# A minibinder for a quercetin dioxygenase-like cupin

The target is a quercetin dioxygenase-like cupin family protein from Pseudomonadota.

Target sequence: MNLALGREARTGLALVVAVAAAALLWQPWSRPWVQLAESPAGATASARPATEVKRLSCEPLADMPGKVVTTLQVDFPPNGYSPAHRHPGAVTAIVLSGQVRSQMQGLPAQTYSAGQTWFEPSRELHLFAENPSASEPARLLAVIVSDEHCGPLVIPEPAADHRH

Starting binder: SYEEEFLDLARRAKHPRFRRLLYKIADAIASGRIAERGVYAELLREFADLVDDFTDEDDEQAFYRAYMLLHQAFVAAQRRRRRQ

Computed backbone of the complex, before any changes:
């Protein structure tokens, strides 16, 4: 259990790579061929449930004229999925309940639990966000600082939306 | 059906450019062309071009729902094509 120098670092790196690969293999939506084989009932095998977005507040920032801070509640049903997008301002995402798996371009995917956060620099590509649970909903807040308008605050990414 | 959902959204939309996009999406679904990656990508680009032009809260909520619904329609159409 204790980390030895060198060997523990290499073992740790290998475990991180293996865990990431295993997570991809165990995700229901990441195996589209298995889902396709199970679709006699129709559309549910073809698409994961969408998220629901609700604006909770939008406030002007008096000491940063022309800027607002907007708080969005994002609800992920079980197996919920949000495709590639950007935001017109910097985002702090805060998980309130359940788990959300998220990947920013250039970083590994990570799973965040209640109380955990991630940061999205303004206009950086958010490759996906998803609820990895097939049974439990998840909820997060997205706090976005942007130029004035309160919404919509999602910029769909046409070139990066490759099937997951 | 996804086509009917987009027609319902389009009928309620107040923003003229957004309404035209929603009808265009319904047509792409009805014709089966939504399964083509180039068609899907161009429709997403049209959403991105509109994002700064909203003033109505109901249209804003419709925007959030519509772009995700478009992704669902694309994935469904892609999977249906592979079975054919």
């Amino acid at each position: 259990m204790n980390l030895a120098l060198g060997r523990e670092a290499r073992t740790g790196l290998a475990l991180v790579v293996a865990v990431a690969a295993a997570a991809l293999l165990w995700q229901p939506w990441s195996r589209p061929w298995v889902q396709l084989a199970e679709s006699p009932a129709g559309a549910t095998a073809s698409a994961r449930p969408a998220t629901e977005v609700k604006r909770l507040s939008c406030e002007p920032l008096a000491d940063m004229p022309g800027k607002v801070v907007t708080t969005l509640q994002v609800d992920f049903p079980p197996n919920g999925y949000s495709p590639a997008h950007r935001h017109p301002g910097a985002v702090t995402a805060i998980v309130l309940s359940g788990q959300v798996r998220s990947q920013m371009q250039g970083l590994p995917a990570q799973t965040y639990s209640a109380g955990q956060t991630w940061f999205e620099p303004s206009r950086e590509l958010h490759l996906f966000a998803e609820n990895p649970s097939a049974s439990e909903p998840a909820r997060l807040l997205a706090v976005i600082v942007s130029d004035e308008h309160c919404g919509p605050l999602v910029i769909p990414e046409p070139a990066a939306d490759h099937r997951h | 059906s996804y086509e009917e959902e987009f027609l319902d959204l389009a009928r309620r939309a107040k923003h003229p450019r957004f309404r035209r996009l929603l009808y265009k999406i319904a047509d792409a679904i009805a014709s089966g062309r939504i399964a083509e990656r180039g068609v899907y990508a161009e429709l997403l680009r049209e959403f991105a071009d509109l994002v700064d032009d909203f003033t109505d809260e109901d249209d804003e909520q419709a925007f959030y729902r519509a772009y995700m619904l478009l992704h669902q329609a694309f994935v469904a159409a892609q999977r249906r094509r592979r079975r054919q």

Nothing here is measured: every structure and every effect on binding is a model's prediction.

## Helix 3 and the target's proline-rich loop

If the binder receives isoleucine in place of Arg37 and leucine in place of Val51, should we expect improvement?

Prediction: No, expect a steep decline. Val51 rests against target Pro152 and Ile155, while Arg37 only grazes the target's tail. Leucine may crowd the loop, but the variant has no reliable docked structure to check.

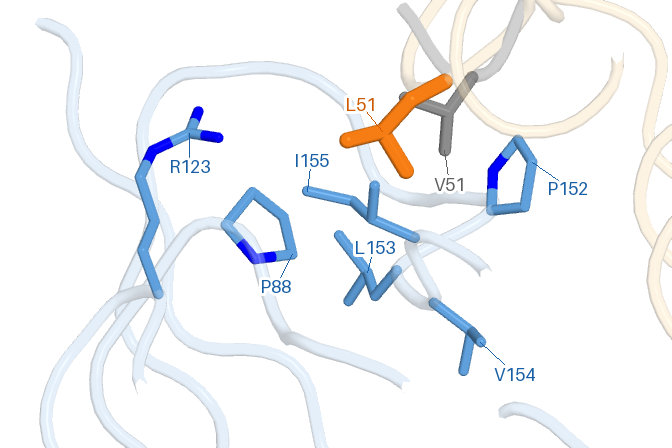
Leucine (orange) in place of Val51 (gray), overlaid on the earlier pose, near target Pro152 and Ile155 (blue). In every panel, a dashed line is a polar contact in that particular model; a bond that most other predictions lack is treated as absent in the text.

Do lysine in place of Arg37, leucine in place of Asp52 and asparagine in place of Phe63 strengthen binding?

Prediction: No, binding should be far worse, with no dependable pose. Asp52 originally hydrogen-bonds to target His149, and Phe63 covers target Pro152 and Pro156. Aromatic faces suit proline rings, so losing either interaction could matter.

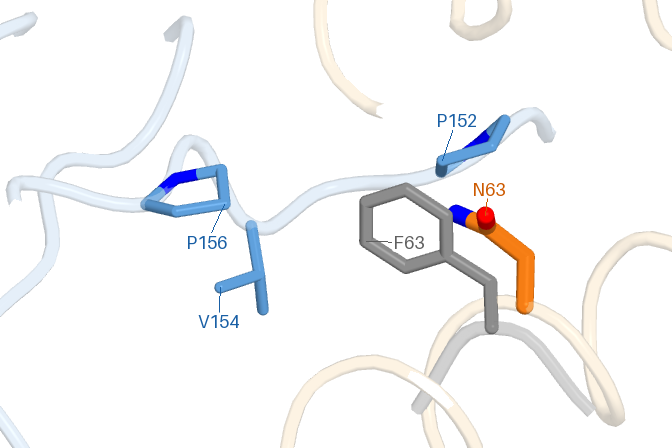
Asparagine in place of Phe63, with target Pro152, Val154 and Pro156.

True or false: histidine in place of Phe63, with methionine in place of Arg82, changes binding very little?

Prediction: False; modelled binding deteriorates sharply, and the binder's placement becomes uncertain. Since Arg82 has no lasting target contact, suspicion falls on the smaller, more polar ring facing the target's prolines.

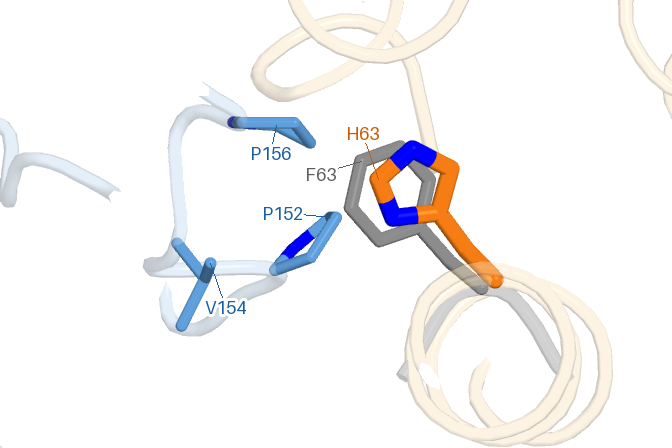
Histidine in place of Phe63, overlaid on the earlier pose, with target Pro152, Val154 and Pro156.

## The face of helix 4

Might isoleucine in place of Phe54, tryptophan in place of Tyr67 and asparagine in place of Gln72 weaken binding?

Prediction: No; this variant should bind better, and it becomes the incumbent, the design that further edits build on. Trp67 keeps tyrosine's contacts with target Pro83, Val154 and Pro156 and also reaches His85. Like their predecessors, Ile54 touches target Pro152 and Asn72 hydrogen-bonds to the backbone of target Arg48. The backbone of binder Val51 gains a hydrogen bond to target His149. The broader ring plausibly helps, though no edit is tested alone.

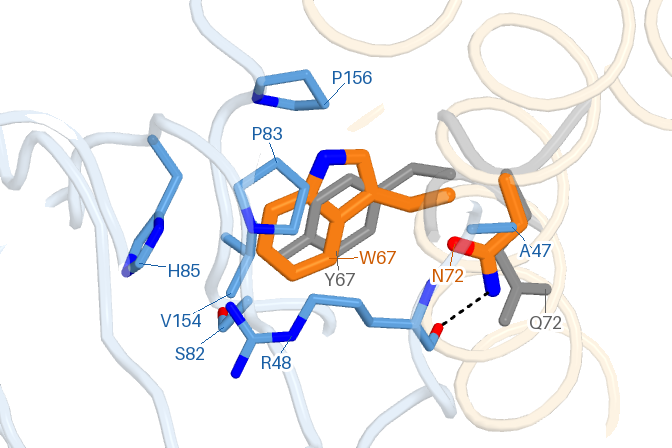
Tryptophan in place of Tyr67 and asparagine in place of Gln72, with target Arg48, Pro83 and His85.

With tyrosine in place of Ile54, histidine in place of Trp67 and tyrosine in place of Arg82, does the binder retain less affinity than the incumbent?

Prediction: Yes, it is expected to retain less. Tyr54 still meets target Pro152, and binder position 82 stays unengaged. His67, however, gives up target His85 and Val154, suggesting that its ring spans too little surface. Val51 also loses its bond to target His149.

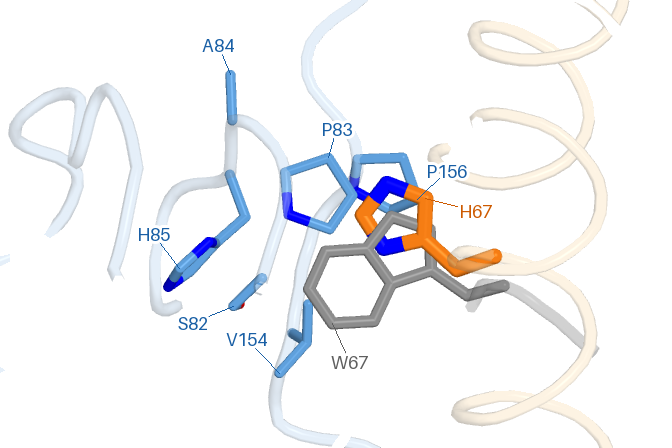
Histidine in place of Trp67, with target Pro83, His85, Val154 and Pro156.

Should we expect improvement from leucine in place of Ala41, proline in place of Glu60 and valine in place of Met68?

Prediction: No, expect a large decline and no trustworthy pose. In the incumbent, Ala41 brushes target Pro158, Glu60 forms a salt bridge with target Arg55, and Met68 stretches across target Ala50, Thr51, Ser82 and Pro83. Proline removes the charge and may distort the helix, while valine lacks methionine's reach.

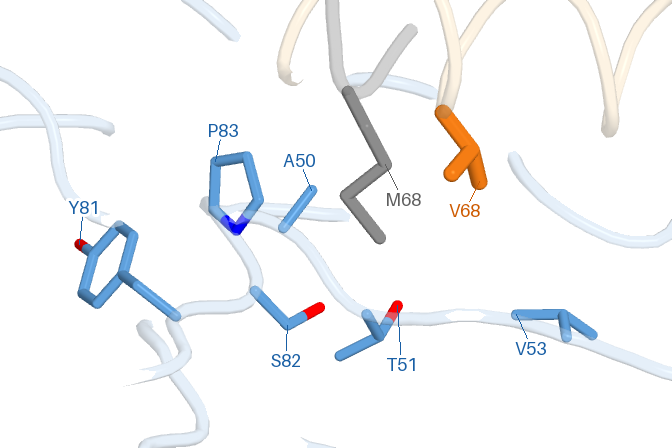
Valine in place of Met68, with target Ala50, Thr51, Ser82 and Pro83.

## The rim near the target's tail

Is binding better with proline in place of Arg37, serine in place of Ala48 and tyrosine in place of Phe74?

Prediction: No, computed binding is worse. None of these positions does more than skim the target, before or after. Binder Phe47 loses target Pro156, but other contacts form, so the cause is unclear.

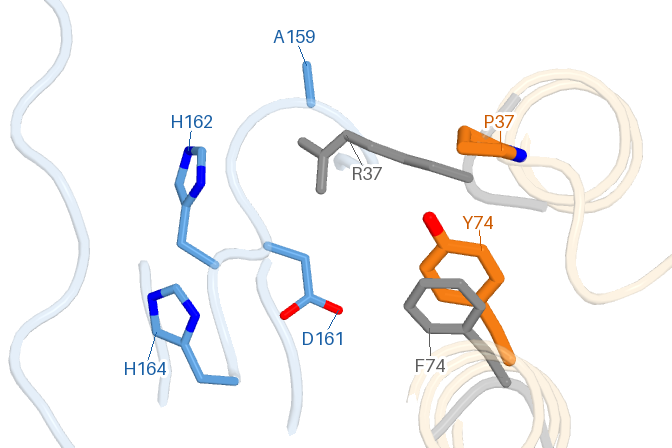
Proline in place of Arg37 and tyrosine in place of Phe74, with target Ala159, Asp161 and His162.

True or false: asparagine in place of Tyr40 and serine in place of Gln78 leave binding much like the incumbent's?

Prediction: False; binding is predicted to deteriorate. Neither position holds the target steadily in either design, and the contacts do not explain the decline.

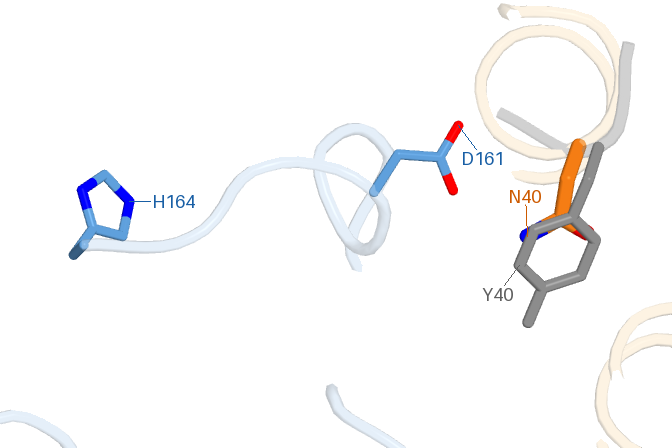
Asparagine in place of Tyr40, with target Asp161 and His164.

## Around target Pro152

Might a variant with alanine in place of Phe63, phenylalanine in place of Trp67 and alanine in place of Asn72 bind more poorly?

Prediction: Yes, poorer binding is expected. Ala63 still touches target Pro152 and Phe67 keeps tryptophan's partners, though both offer less surface. Ala72 cannot make asparagine's hydrogen bond to target Arg48. Thinner packing and the missing bond may both contribute.

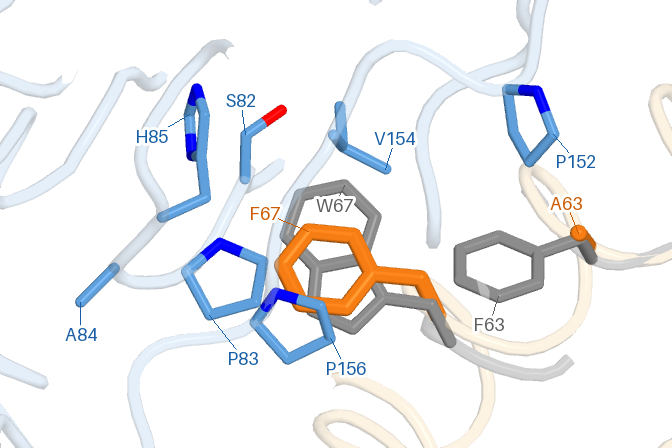
Phenylalanine in place of Trp67 and alanine in place of Phe63, with target Pro83, His85 and Pro152.

Does affinity fall with valine in place of Ile54, leucine in place of Phe63 and histidine in place of Gln78?

Prediction: Yes, modelled affinity falls a long way. Binder position 78 remains out of steady contact. Val54 and Leu63 both still reach target Pro152, but perhaps cover it less snugly, and Val51 loses its bond to target His149. These modest shifts hardly account for so large a drop.

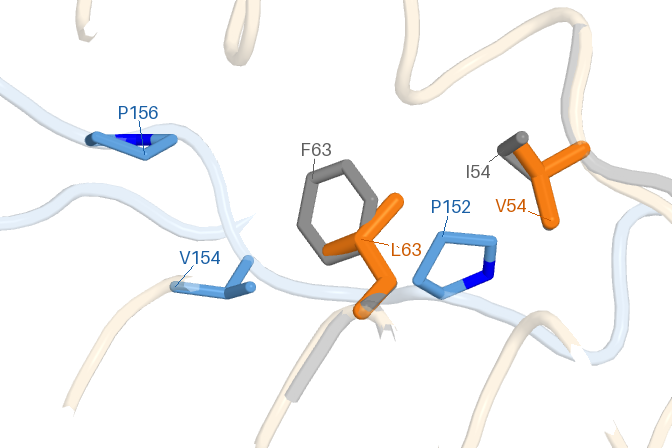
Valine in place of Ile54 and leucine in place of Phe63, with target Pro152, Val154 and Pro156.

## The central loop and its flanks

If we introduce lysine in place of Tyr40 and tyrosine in place of Val75, should the binder improve?

Prediction: No, expect no meaningful change, so the incumbent stays. Neither old residue has a steady partner, whereas Lys40 meets target Asp161 and Tyr75 lies against target Thr44, Ala45, Ser46 and His164. Such peripheral contacts may be too exposed or mobile to add much.

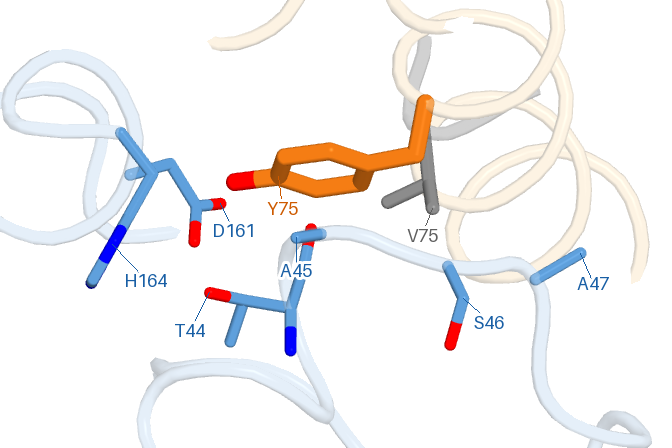
Tyrosine in place of Val75, with target Thr44, Ala45, Ser46 and His164.

Do proline in place of Arg37, serine in place of Ala48 and tyrosine in place of Phe63 tighten binding?

Prediction: No, binding should stay about the same, and the edits are not kept. Pro37 and Ser48 again make little contact. Tyr63 preserves an aromatic ring against target Pro152 and adds a hydrogen bond to the backbone of target Val154, while Val51's bond to target His149 disappears. Tyrosine appears tolerated here.

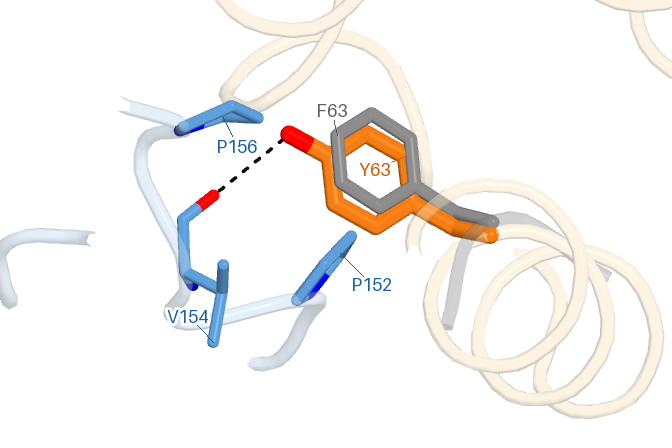
Tyrosine in place of Phe63, with target Pro152, Val154 and Pro156.

True or false: valine in place of Leu44 and glutamate in place of Arg79 make little difference?

Prediction: False; computed binding improves, and this variant becomes the incumbent. Val44 keeps leucine's contacts with target Pro156 and Pro158 and adds Glu157, while binder Ala41 settles onto target Pro158. Glu79 only grazes target Ala45, whose backbone the arginine hydrogen-bonds. The shorter valine may let helix 3 sit closer, but either edit could be responsible.

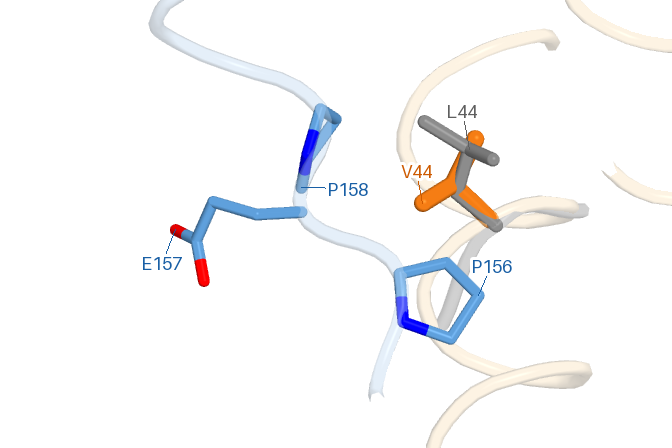
Valine in place of Leu44, with target Pro156, Glu157 and Pro158.

Might binding suffer with aspartate in place of Tyr40, asparagine in place of Phe63 and arginine in place of Glu79?

Prediction: Yes, far poorer binding is expected. Tyr40 leans on target Pro158 in this incumbent, and aspartate does not. Asn63 bonds to the backbone of target Val154, but both it and binder Val44 let go of target Pro156. Arg79 bonds to target Ser46. The new hydrogen bonds apparently cannot make up for lost proline packing.

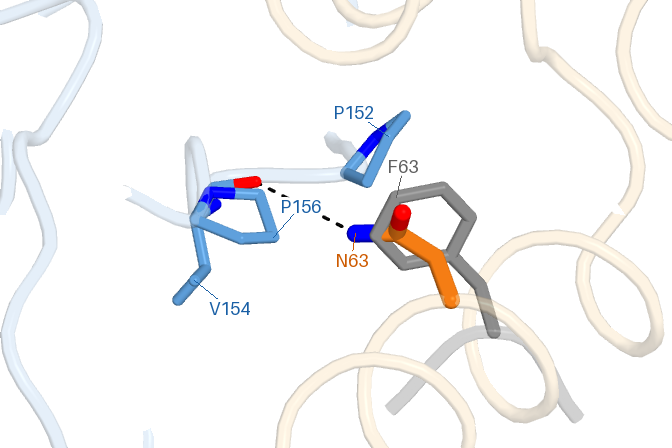
Asparagine in place of Phe63, with target Pro152, Val154 and Pro156.

Does a variant with tryptophan in place of Tyr40, leucine in place of Glu60 and aspartate in place of Phe63 retain less affinity?

Prediction: Yes, it should retain much less, and no convincing complex emerges. Leucine cannot form the salt bridge with target Arg55, and aspartate would put a charge against target Pro152 and Pro156. Both are plausible costs; how Trp40 would fit target Pro158 is unknown.

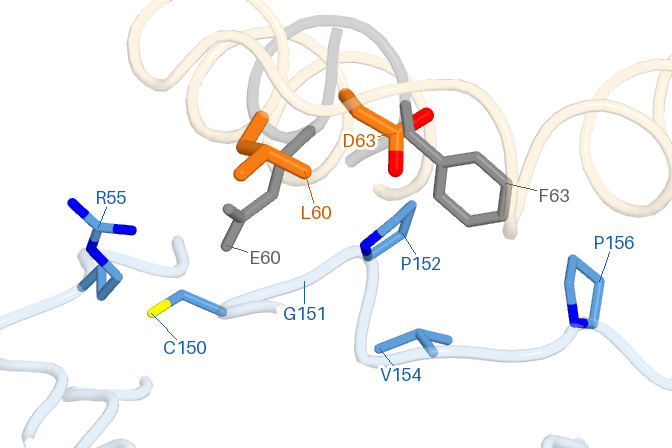
Leucine in place of Glu60 and aspartate in place of Phe63, with target Arg55, Pro152 and Pro156.

## The whole interface

The best design carries Val44, Ile54, Trp67, Asn72 and Glu79. It is predicted to bind far better than the start, with a confidently modelled interface.

Final binder: SYEEEFLDLARRAKHPRFRRLLYKIADAIASGRIAERGVYAELVREFADLVDDITDEDDEQAFYRAWMLLHNAFVAAQERRRRQ

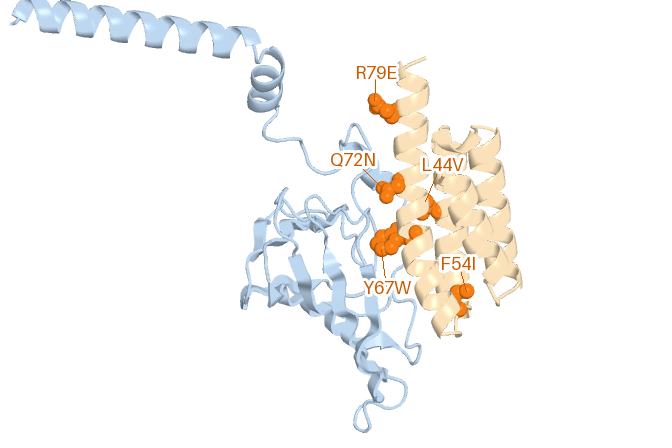
The final complex, with the target pale blue, the binder pale orange and side chains that differ from the start as orange spheres.

The predictions favor nonpolar cover for the target loop from Pro152 to Pro158, supplied by binder Val44, Phe47, Val51, Ile54, Phe63 and Tyr64. Binder position 63 appears to want phenylalanine or tyrosine: every variant with anything else there declines, though always alongside other edits.

Along helix 4, they favor a broad ring at 67 spanning target Pro83, His85 and Val154, and a long nonpolar chain at 68. They also favor keeping two polar anchors, an acid at 60 for target Arg55 and an amide at 72 for the backbone of target Arg48.

They argue against trading proline packing for small polar or charged groups, and against counting on extra rim contacts to strengthen binding.